The target was dephospho-CoA kinase from a Thermoproteota archaeon, possibly a single domain of the protein. This enzyme catalyzes the last step of coenzyme A synthesis.

Target sequence: MTRHALRSVRRRVPGAYRYVMLVGLPGCGKSAVASILRDELGYEVIDMSDLVKEEARRRGRGVDRESLRKTGEELRREMGRSAVAKLVLKKIRELEGEAPRPGYVISGIRNQEEVDEIKAAFGDEAVCVAIHTPKRLRYLRMLRRGRRGFDAPTMEEMERQDRREVEFFRMGEPFILADELIVNSGSLEELRSRALAVVLRIPGG

Starting binder, an 82-residue minibinder: SEELKREIAETDQKMQDLARELRAYARALDRLERSPSGSERAMRAIRRRMRELDRRFREARPVLIRLLEQELEEQEEERARQ

In silico complex, binder last:
């Protein structure tokens, strides 16, 4: 095997959090943080909404909003409020069976039961990170992302989605109870530095 | 600043009214397409109107972006003075 073929494999950093849960409202920068950890540390990204999509397909559905909502409700009825977190644990065990990973980023946490499930499995190696972007800046960034026509949300639609995340999915609890907070109100470079400091447990970070 | 907040609200409301009207035309078009007696002339007119509404929506969006940028700049300037 040549040196070039091996260069993408990252080794675990001693002392770093290995299982990083991200919680925050749409447009807060969860994708950016996940990309930073993947690119800088080699972490595997697990998007919880992708697991719900896979389950919807297994149940013979599409991946439209209504189908995903229905699938999520069925999963929670069958396996409890931490249902999708249990799917995450299964996914991690499968990936570890293929090859060791330096760590995992779990995006799409919506309730505290999911955080508790993952922490019960991984203990001190797991961290829940709240990501906050001030509301108007978050909306501006979402508008700038370039979706066109009526697929693009209005500010009222974005506000309704925020309320649904908090009121229906109860995202407020894991957000407030998170172990760490990242305020994403500045540059990408500032976000990168803060995300790495949190995950690597650098003092002052 | 109060005037800028009003402009933001007005622009967002305009975009919402456009989206609401477009959705109403989309529902009417769906009914006509499912009807054995649906008129091709009526469907073409609806499609033309829907394209116009979509264009106006897309034109309003950069205006909203600019207004939000101005609001954030005003907020940064106000904090710097305090």
């Amino acid at each position: 095997m040549t040196r070039h073929a091996l260069r993408s494999v990252r080794r675990r950093v001693p002392g770093a959090y290995r299982y990083v849960m991200l919680v925050g409202l749409p447009g807060c920068g969860k994708s950016a943080v996940a990309s930073i950890l993947r690119d800088e540390l080699g972490y595997e990204v697990i998007d919880m909404s992708d697991l719900v999509k896979e389950e919807a397909r297994r149940r013979g559905r599409g991946v439209d909003r209504e189908s995903l909502r229905k699938t999520g409700e069925e999963l929670r009825r069958e396996m409890g409020r931490s249902a999708v977190a249990k799917l995450v644990l299964k996914k991690i065990r499968e990936l570890e069976g293929e090859a060791p990973r330096p760590g995992y980023v779990i995006s799409g946490i919506r309730n505290q039961e999911e955080v508790d499930e993952i922490k019960a499995a991984f203990g001190d190696e797991a961290v829940c990170v709240a990501i906050h972007t001030p509301k108007r800046l978050r909306y501006l960034r979402m508008l700038r992302r370039g979706r066109r026509g009526f697929d693009a949300p209005t500010m009222e639609e974005m506000e309704r989605q925020d309320r649904r995340e908090v009121e229906f999915f109860r995202m407020g609890e894991p957000f407030i109870l998170a172990d760490e907070l990242i305020v994403n109100s500045g540059s990408l470079e500032e976000l990168r530095s803060r995300a790495l400091a949190v995950v690597l447990r650098i003092p002052g970070g | 600043s109060e005037e800028l907040k009003r402009e933001i609200a007005e622009t967002d409301q305009k975009m919402q009214d456009l989206a609401r009207e477009l959705r109403a035309y989309a529902r009417a078009l769906d009914r006509l397409e499912r009807s054995p007696s649906g008129s091709e002339r009526a469907m073409r007119a609806i499609r033309r109107r829907m394209r116009e509404l979509d264009r106006r929506f897309r034109e309003a969006r950069p205006v909203l972006i600019r207004l939000l940028e101005q609001e954030l700049e005003e907020q940064e300037e106000e904090r710097a003075r305090q």

The site ran from target R136 to E156, covering a helix, a loop and the beginning of the next helix. All structures and binding outcomes here came from computational prediction, and none was measured. The starting binder could not be placed on the target with confidence. Each variant was built on the best design so far, called the working design, and compared with it.

The first mutation was A19L, in binder helix 1, where the alanine had no reliable contacts to describe. The variant was superior by the score and became the working design. The binder now had a defined pose, with L19 grazing target T154 and E157. So light a contact hardly explained the gain, though leucine may have helped by offering more nonpolar surface.

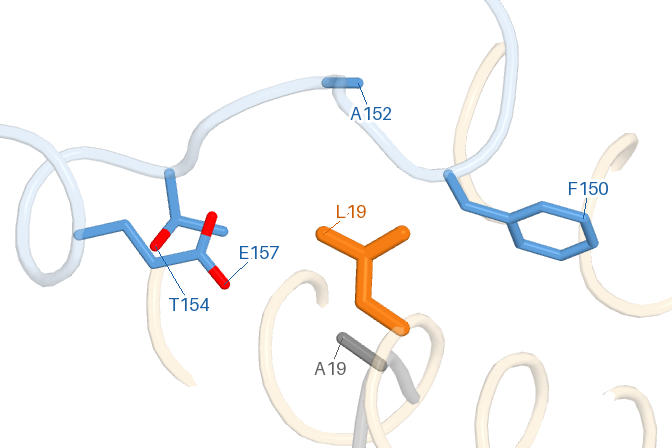
A19L near target F150, A152, T154 and E157, with the old side chain gray, the new one orange and target residues blue. The close-ups each come from a single predicted structure, whose polar contacts are dashed; some don't hold up in repeat predictions, and the text doesn't count them.

Q16A shortened a helix 1 glutamine that lay against target T154 and E156 and hydrogen-bonded to E156. By the score it was far inferior, and it was dropped. No dependable pose remained. Alanine has neither the reach nor the polar amide of glutamine, so it probably left this edge of the site unsupported.

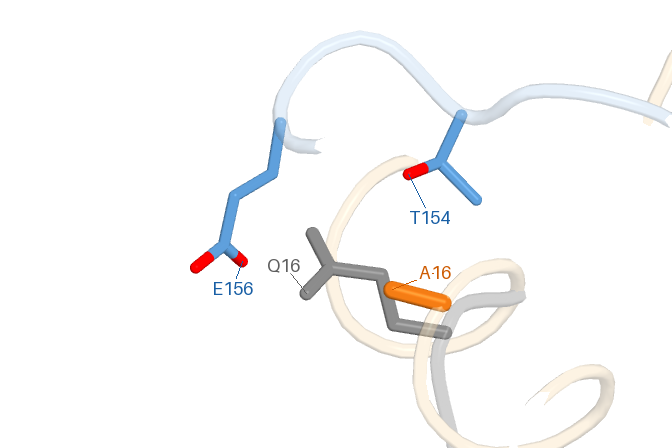
Q16A overlaid on the earlier pose, beside target T154 and E156.

R56E reversed a charge in binder helix 2, at a position with no lasting target contact. The score was essentially unchanged, and R56 stayed. The glutamate made no steady contact either, suggesting that charge mattered little here.

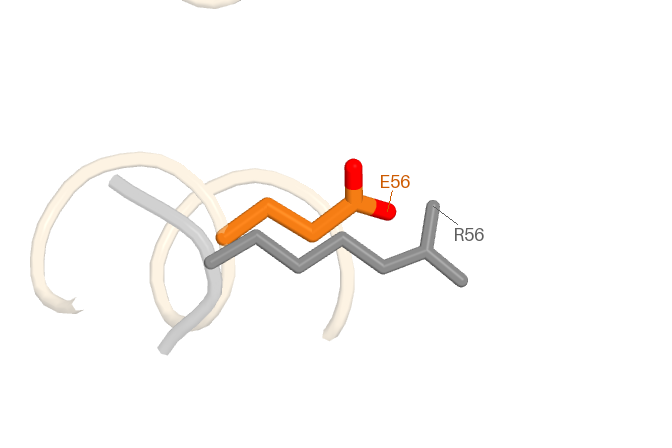
R56E, with no target residue near enough to draw.

P62E replaced a helix 2 proline that had no regular contact with the target. This variant proved superior and was carried forward. E62 found no steady partner itself, but binder D54 gained a hydrogen bond to the backbone of target G149, and binder F57 settled against G149. Proline lacks the backbone NH that a helix uses for hydrogen bonding, so removing it may have let helix 2 sit better.

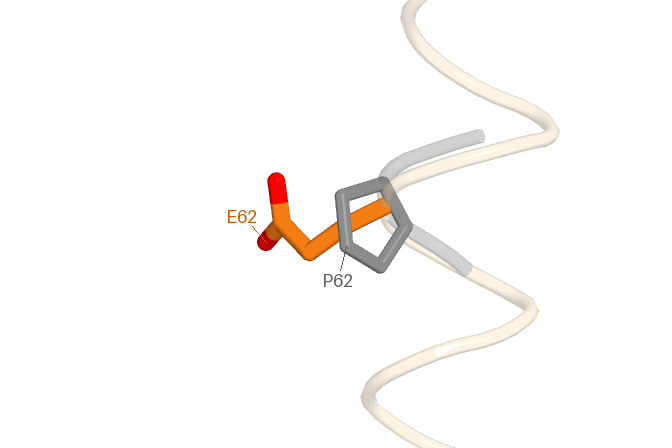
P62E, with no target residue within drawing range.

L64W, I65T and L72Y came together in helix 2. L64 had rested on target L143 and M155, I65 on L140, L143 and R144, and L72 on L137. The combination scored as far inferior and was discarded. The binder lost its defined pose. Two bulky rings and a polar threonine may have disrupted a closely fitted hydrophobic face, though their effects could not be separated.

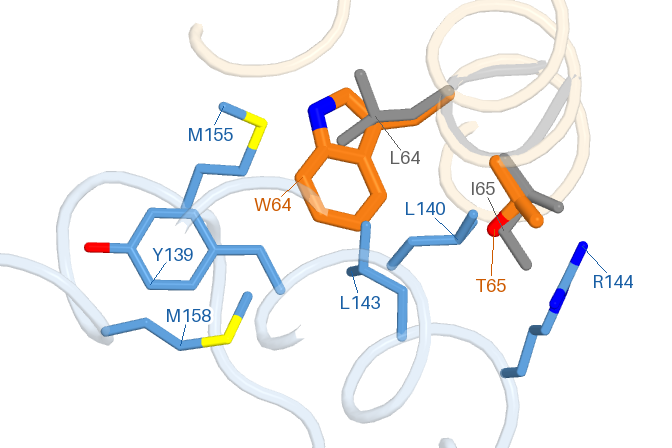
I65T and L64W overlaid on the earlier pose, among target Y139, L140, L143, R144 and M155.

F57Y added a hydroxyl to a helix 2 ring that leaned on target G149 and A152. The result was inferior by the score, so the working design kept F57. The tyrosine held the same contacts, and binder D12 and L64 gained contacts with target Y139. However, binder I8 and D12 lost their hold on target M155, including a backbone hydrogen bond from D12. That loss along helix 1 may have been the cost.

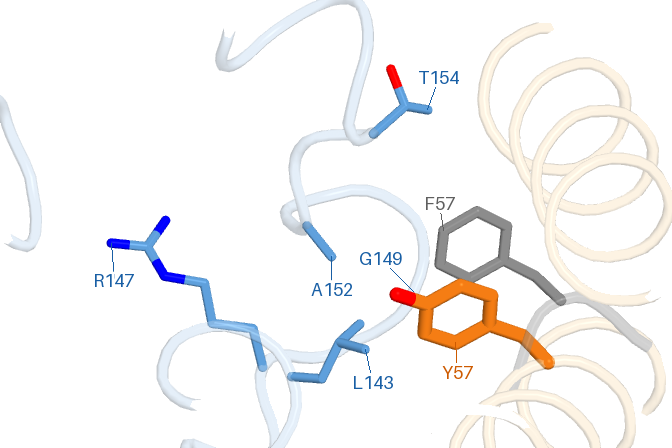
F57Y beside target L143, R147, G149, A152 and T154.

Another variant combined M15L, A26I, I65V and L72V. Binder M15 had only brushed target L143, P153 and T154, and A26 had no steady contact, while I65 and L72 covered the target helix from L137 to R144. The score put it far below the working design, which stood. No pose was predicted with confidence. The shorter valines plausibly fell short of the target's leucines, but none of the four mutations was isolated.

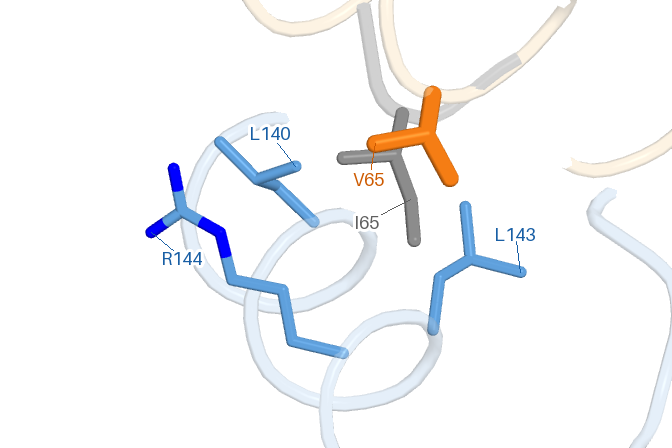
I65V overlaid on the earlier pose, facing target L140, L143 and R144.

R23E, D54E, R58E and I65F were then made together. R23 had formed a salt bridge with target E157, D54 had bonded to the G149 backbone, R58 had skimmed R147 and R148, and I65 had sat on L140, L143 and R144. This set was far inferior and was not kept. The binder could no longer be placed reliably. Repulsion between binder E23 and target E157, or crowding by the ring at 65, could have contributed.

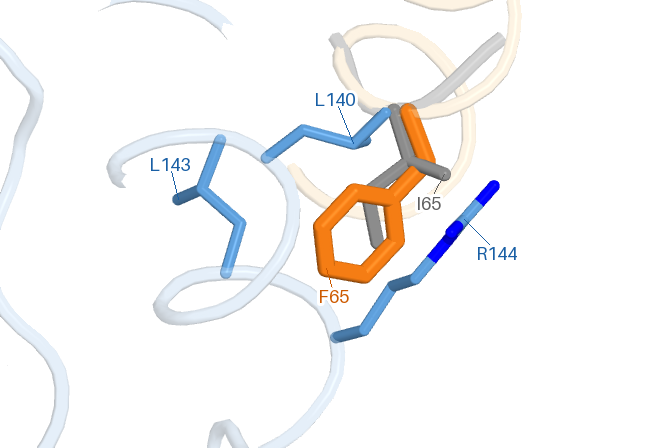
I65F overlaid on the earlier pose, next to target L140, L143 and R144.

E69Y changed a helix 2 glutamate that lay on target L140 and formed a salt bridge with R144. On its own it made the design far inferior by the score, and E69 was retained. The prediction gave no trustworthy pose. Tyrosine brings bulk without a negative charge, so the pairing with R144 was probably an important anchor.

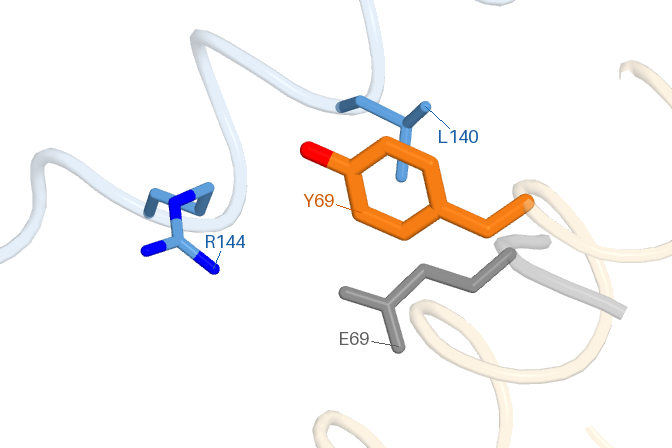
E69Y beside target L140 and R144.

F57Y returned alongside I8A, A9R and A24R. Binder I8 had rested on target M155 and F57 on G149 and A152, while neither alanine had a steady contact. Together they were superior, and all four entered the working design. Y57 lay on A152 and hydrogen-bonded to the P153 backbone. A8 only grazed R136 and M155, and the arginines found no lasting partners. Binder D12 gained packing on T154, while Q16 lost its hydrogen bond to E156. Since F57Y alone had been inferior, its value seemed to depend on the accompanying mutations, perhaps through the extra room left by I8A.

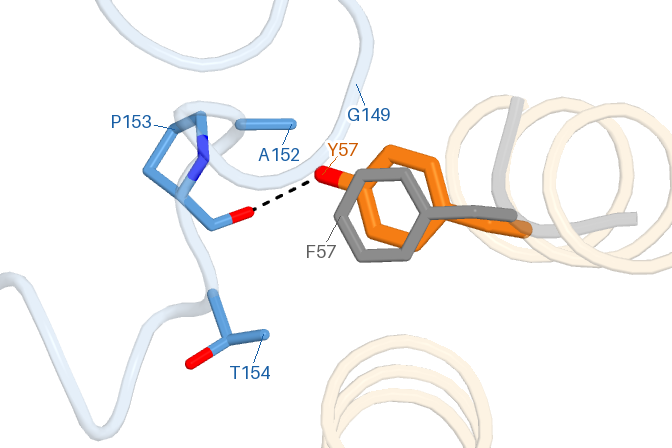
F57Y beside target G149, A152, P153 and T154.

L64I, E69Q and L72F altered three contacts on helix 2: L64 with target L143 and M155, E69 with L140 and R144, and L72 with L137 and L140. A far inferior score ruled the variant out. It had no well-defined pose. Glutamine keeps the length of glutamate without the charge, which fitted a need for the R144 salt bridge, although the reshaped hydrophobic residues could also have been responsible.

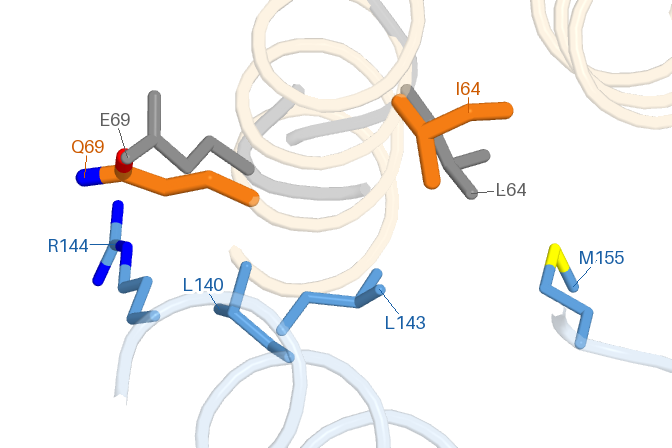
E69Q and L64I with target L140, L143, R144 and M155.

The next set was Q16Y, R58F, R61E and E71N. Q16 had lain against target T154 and E156, and R58 had brushed R148. R61 had contacted L143 and G146 and bonded to the R147 backbone, while E71 had paired with R136. The variant was inferior by the score and was set aside. The binder took a different pose, with Y16 on target R170, F58 on K135 and Y139, E61 on L25 and paired with R138, and N71 bonded to the backbone of I176 and A178. Losing several polar anchors at once probably released the earlier arrangement.

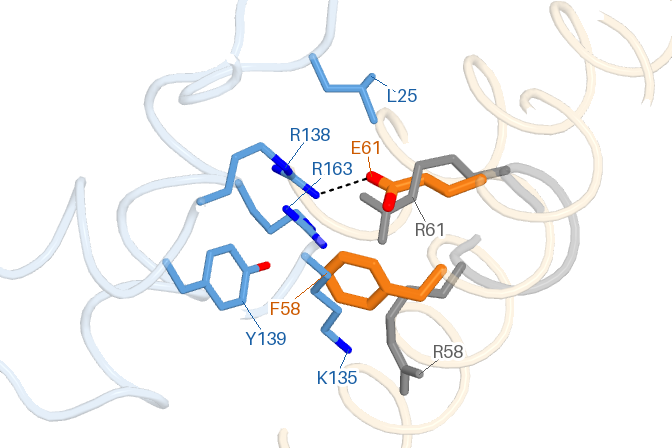
R61E and R58F, with the old binder overlaid on the new pose, near target L25, K135, R138, Y139 and R163.

D12H was combined with L64Y and I65L. Binder D12 had sat against target T154 and M155 and hydrogen-bonded to the backbone of M155 and E156, while L64 and I65 had flanked L143. The outcome was far inferior, leaving the working design as it was. No reliable pose emerged. Aspartate suits the exposed backbone NH groups at the start of a helix, and histidine would likely cap them less well, though the other two mutations may have shared the blame.

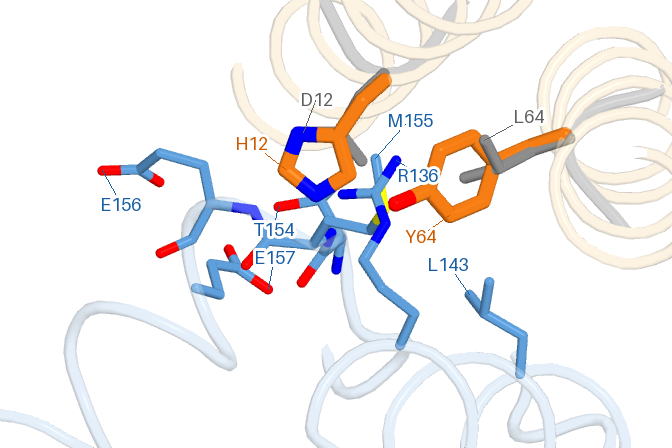
D12H and L64Y overlaid on the earlier pose, near target R136, L143, T154, M155 and E156.

K5R, L22K and R56Q followed. Of the old residues, only L22 had steady contacts, with target G149 and F150. By the score this variant was superior, and it became the working design. K22 and Q56 had no regular partners, and R5 came near the like-charged target R136. Elsewhere, binder E62 gained a salt bridge with R147. That bridge may have helped, but the contacts at the mutated positions did not explain the improvement.

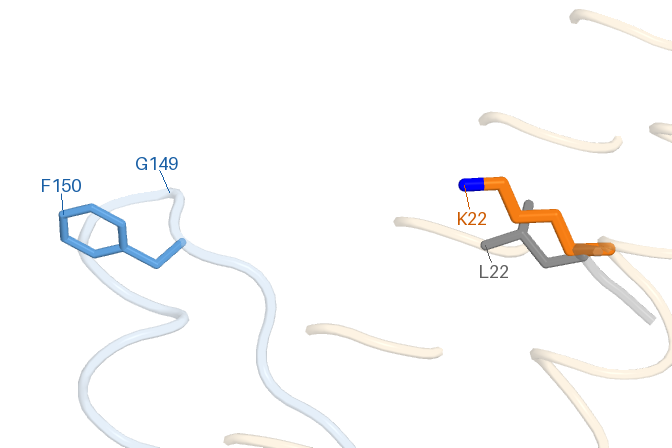
L22K near target G149 and F150.

L19N, L64V and L68M replaced three leucines. L19 had lightly touched target T154 and E157, L64 had rested on L143 and M155, and L68 on Y139, L140 and M155. The variant came out inferior and was not adopted. N19 kept the same light contacts and M68 added R136, but V64 no longer reached L143. The shorter valine may have left a gap in the hydrophobic contact.

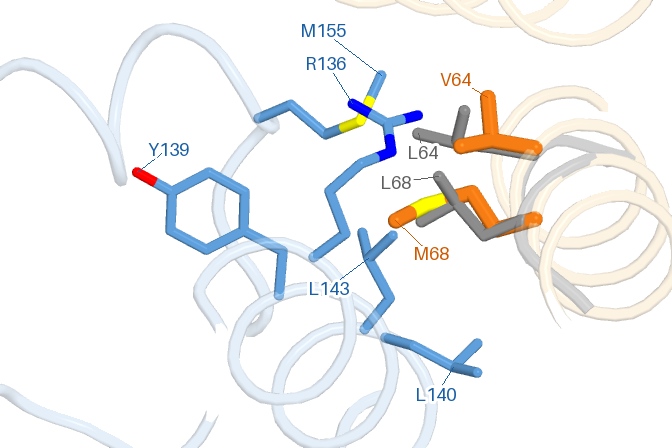
L68M and L64V among target R136, Y139, L140, L143 and M155.

L64A, E69R and L72I again changed the residues that met target L143 and M155, L140 and R144, and L137 and L140, respectively. The score was far inferior, and none was kept. A64 only skimmed L143, R69 stayed on L140 but faced the positive R144, and binder E62 lost its bridge to R147. I72 kept its contacts and added R136, and binder R61 and L68 each gained a contact. These additions apparently could not offset the lost packing and the charge repulsion.

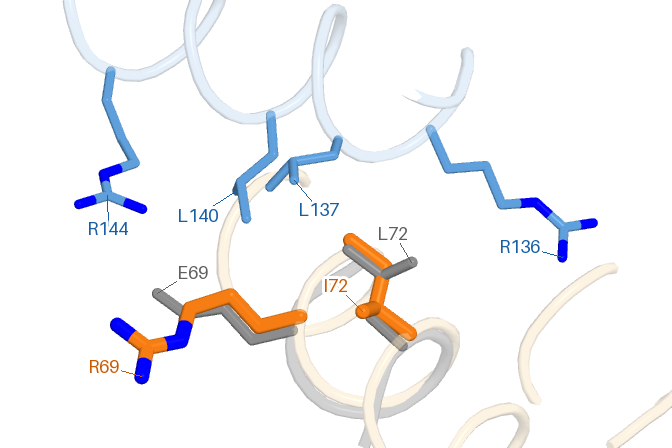
L72I and E69R with target R136, L137, L140 and R144.

L19Y, Y57V and L64W made up another variant. L19 had grazed target T154 and E157, Y57 had lain on T154 and bonded to the A152 backbone, and L64 had contacted L143 and M155. It was far inferior by the score and was abandoned. The pose became uncertain. Valine could not supply the tyrosine's hydrogen bond, and tryptophan may have been too large for position 64.

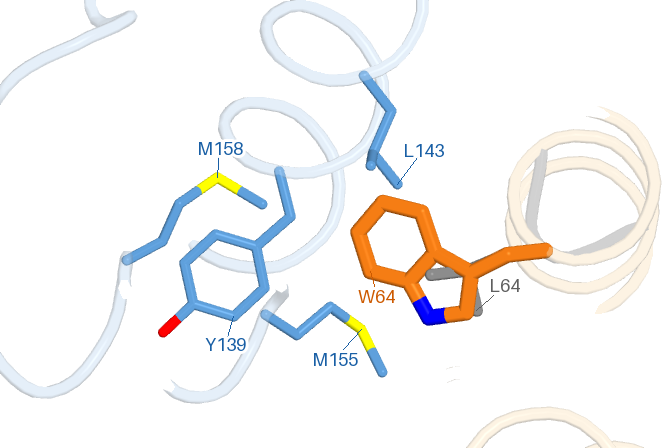
L64W overlaid on the earlier pose, among target Y139, L143, M155 and M158.

S35D, in the binder's loop, was paired with I46A and R58K in helix 2. None of the old residues had a steady target contact. The variant scored as superior, and all three mutations were kept. The new side chains also stayed clear of the target, but binder L19 and Y57 gained packing on A152. The benefit was presumably indirect, perhaps a small shift in how the helices sat.

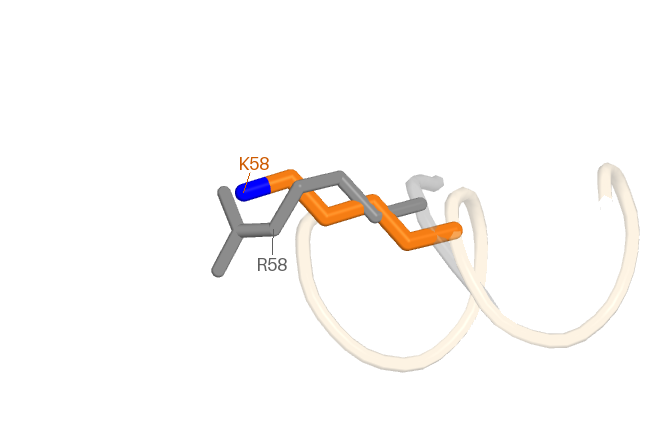
R58K, with no target residue close enough to show.

That variant was the best overall, far superior to the start by the score and with a confidently predicted interface. It carried K5R, I8A, A9R, A19L, L22K, A24R, S35D, I46A, R56Q, F57Y, R58K and P62E.

Final binder: SEELRREARETDQKMQDLLREKRRYARALDRLERDPSGSERAMRAARRRMRELDRQYKEAREVLIRLLEQELEEQEEERARQ

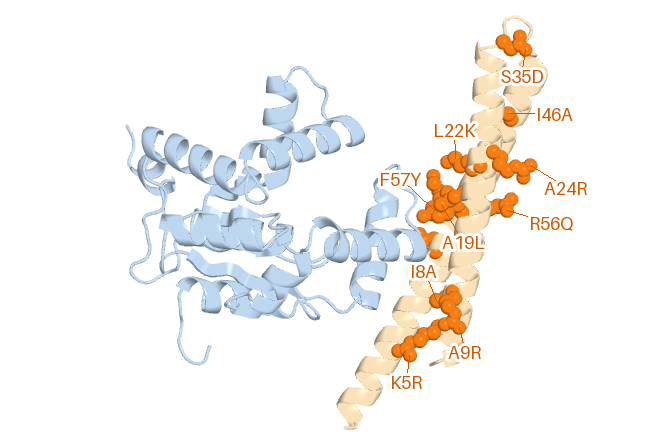
The final complex, with the target pale blue, the binder pale orange and side chains that differ from the start as orange spheres.

The predictions favored a binder that laid medium-sized aliphatic side chains, L64, I65, L68 and L72, across target L137, Y139, L140, L143 and M155. Every variant that resized or reshaped these residues was inferior, although each carried several mutations. Around this core, binder E62, E69 and E71 paired with target R147, R144 and R136, and binder R61 bonded to the G146 backbone.

At the target's loop and the following helix, the favored design used D12 to cap the backbone of M155 and E156, with M15 and Q16 against T154. L19 and Y57 rested on A152, and Y57 also bonded to the P153 backbone, although tyrosine was favored there only in combination with other mutations. The clearest things to avoid, each shown by a single mutation, were alanine at 16, tyrosine in place of the acid at 69, and proline at 62. Combined mutations also argued against large rings or short side chains in the hydrophobic core, and against a positive charge facing target R144.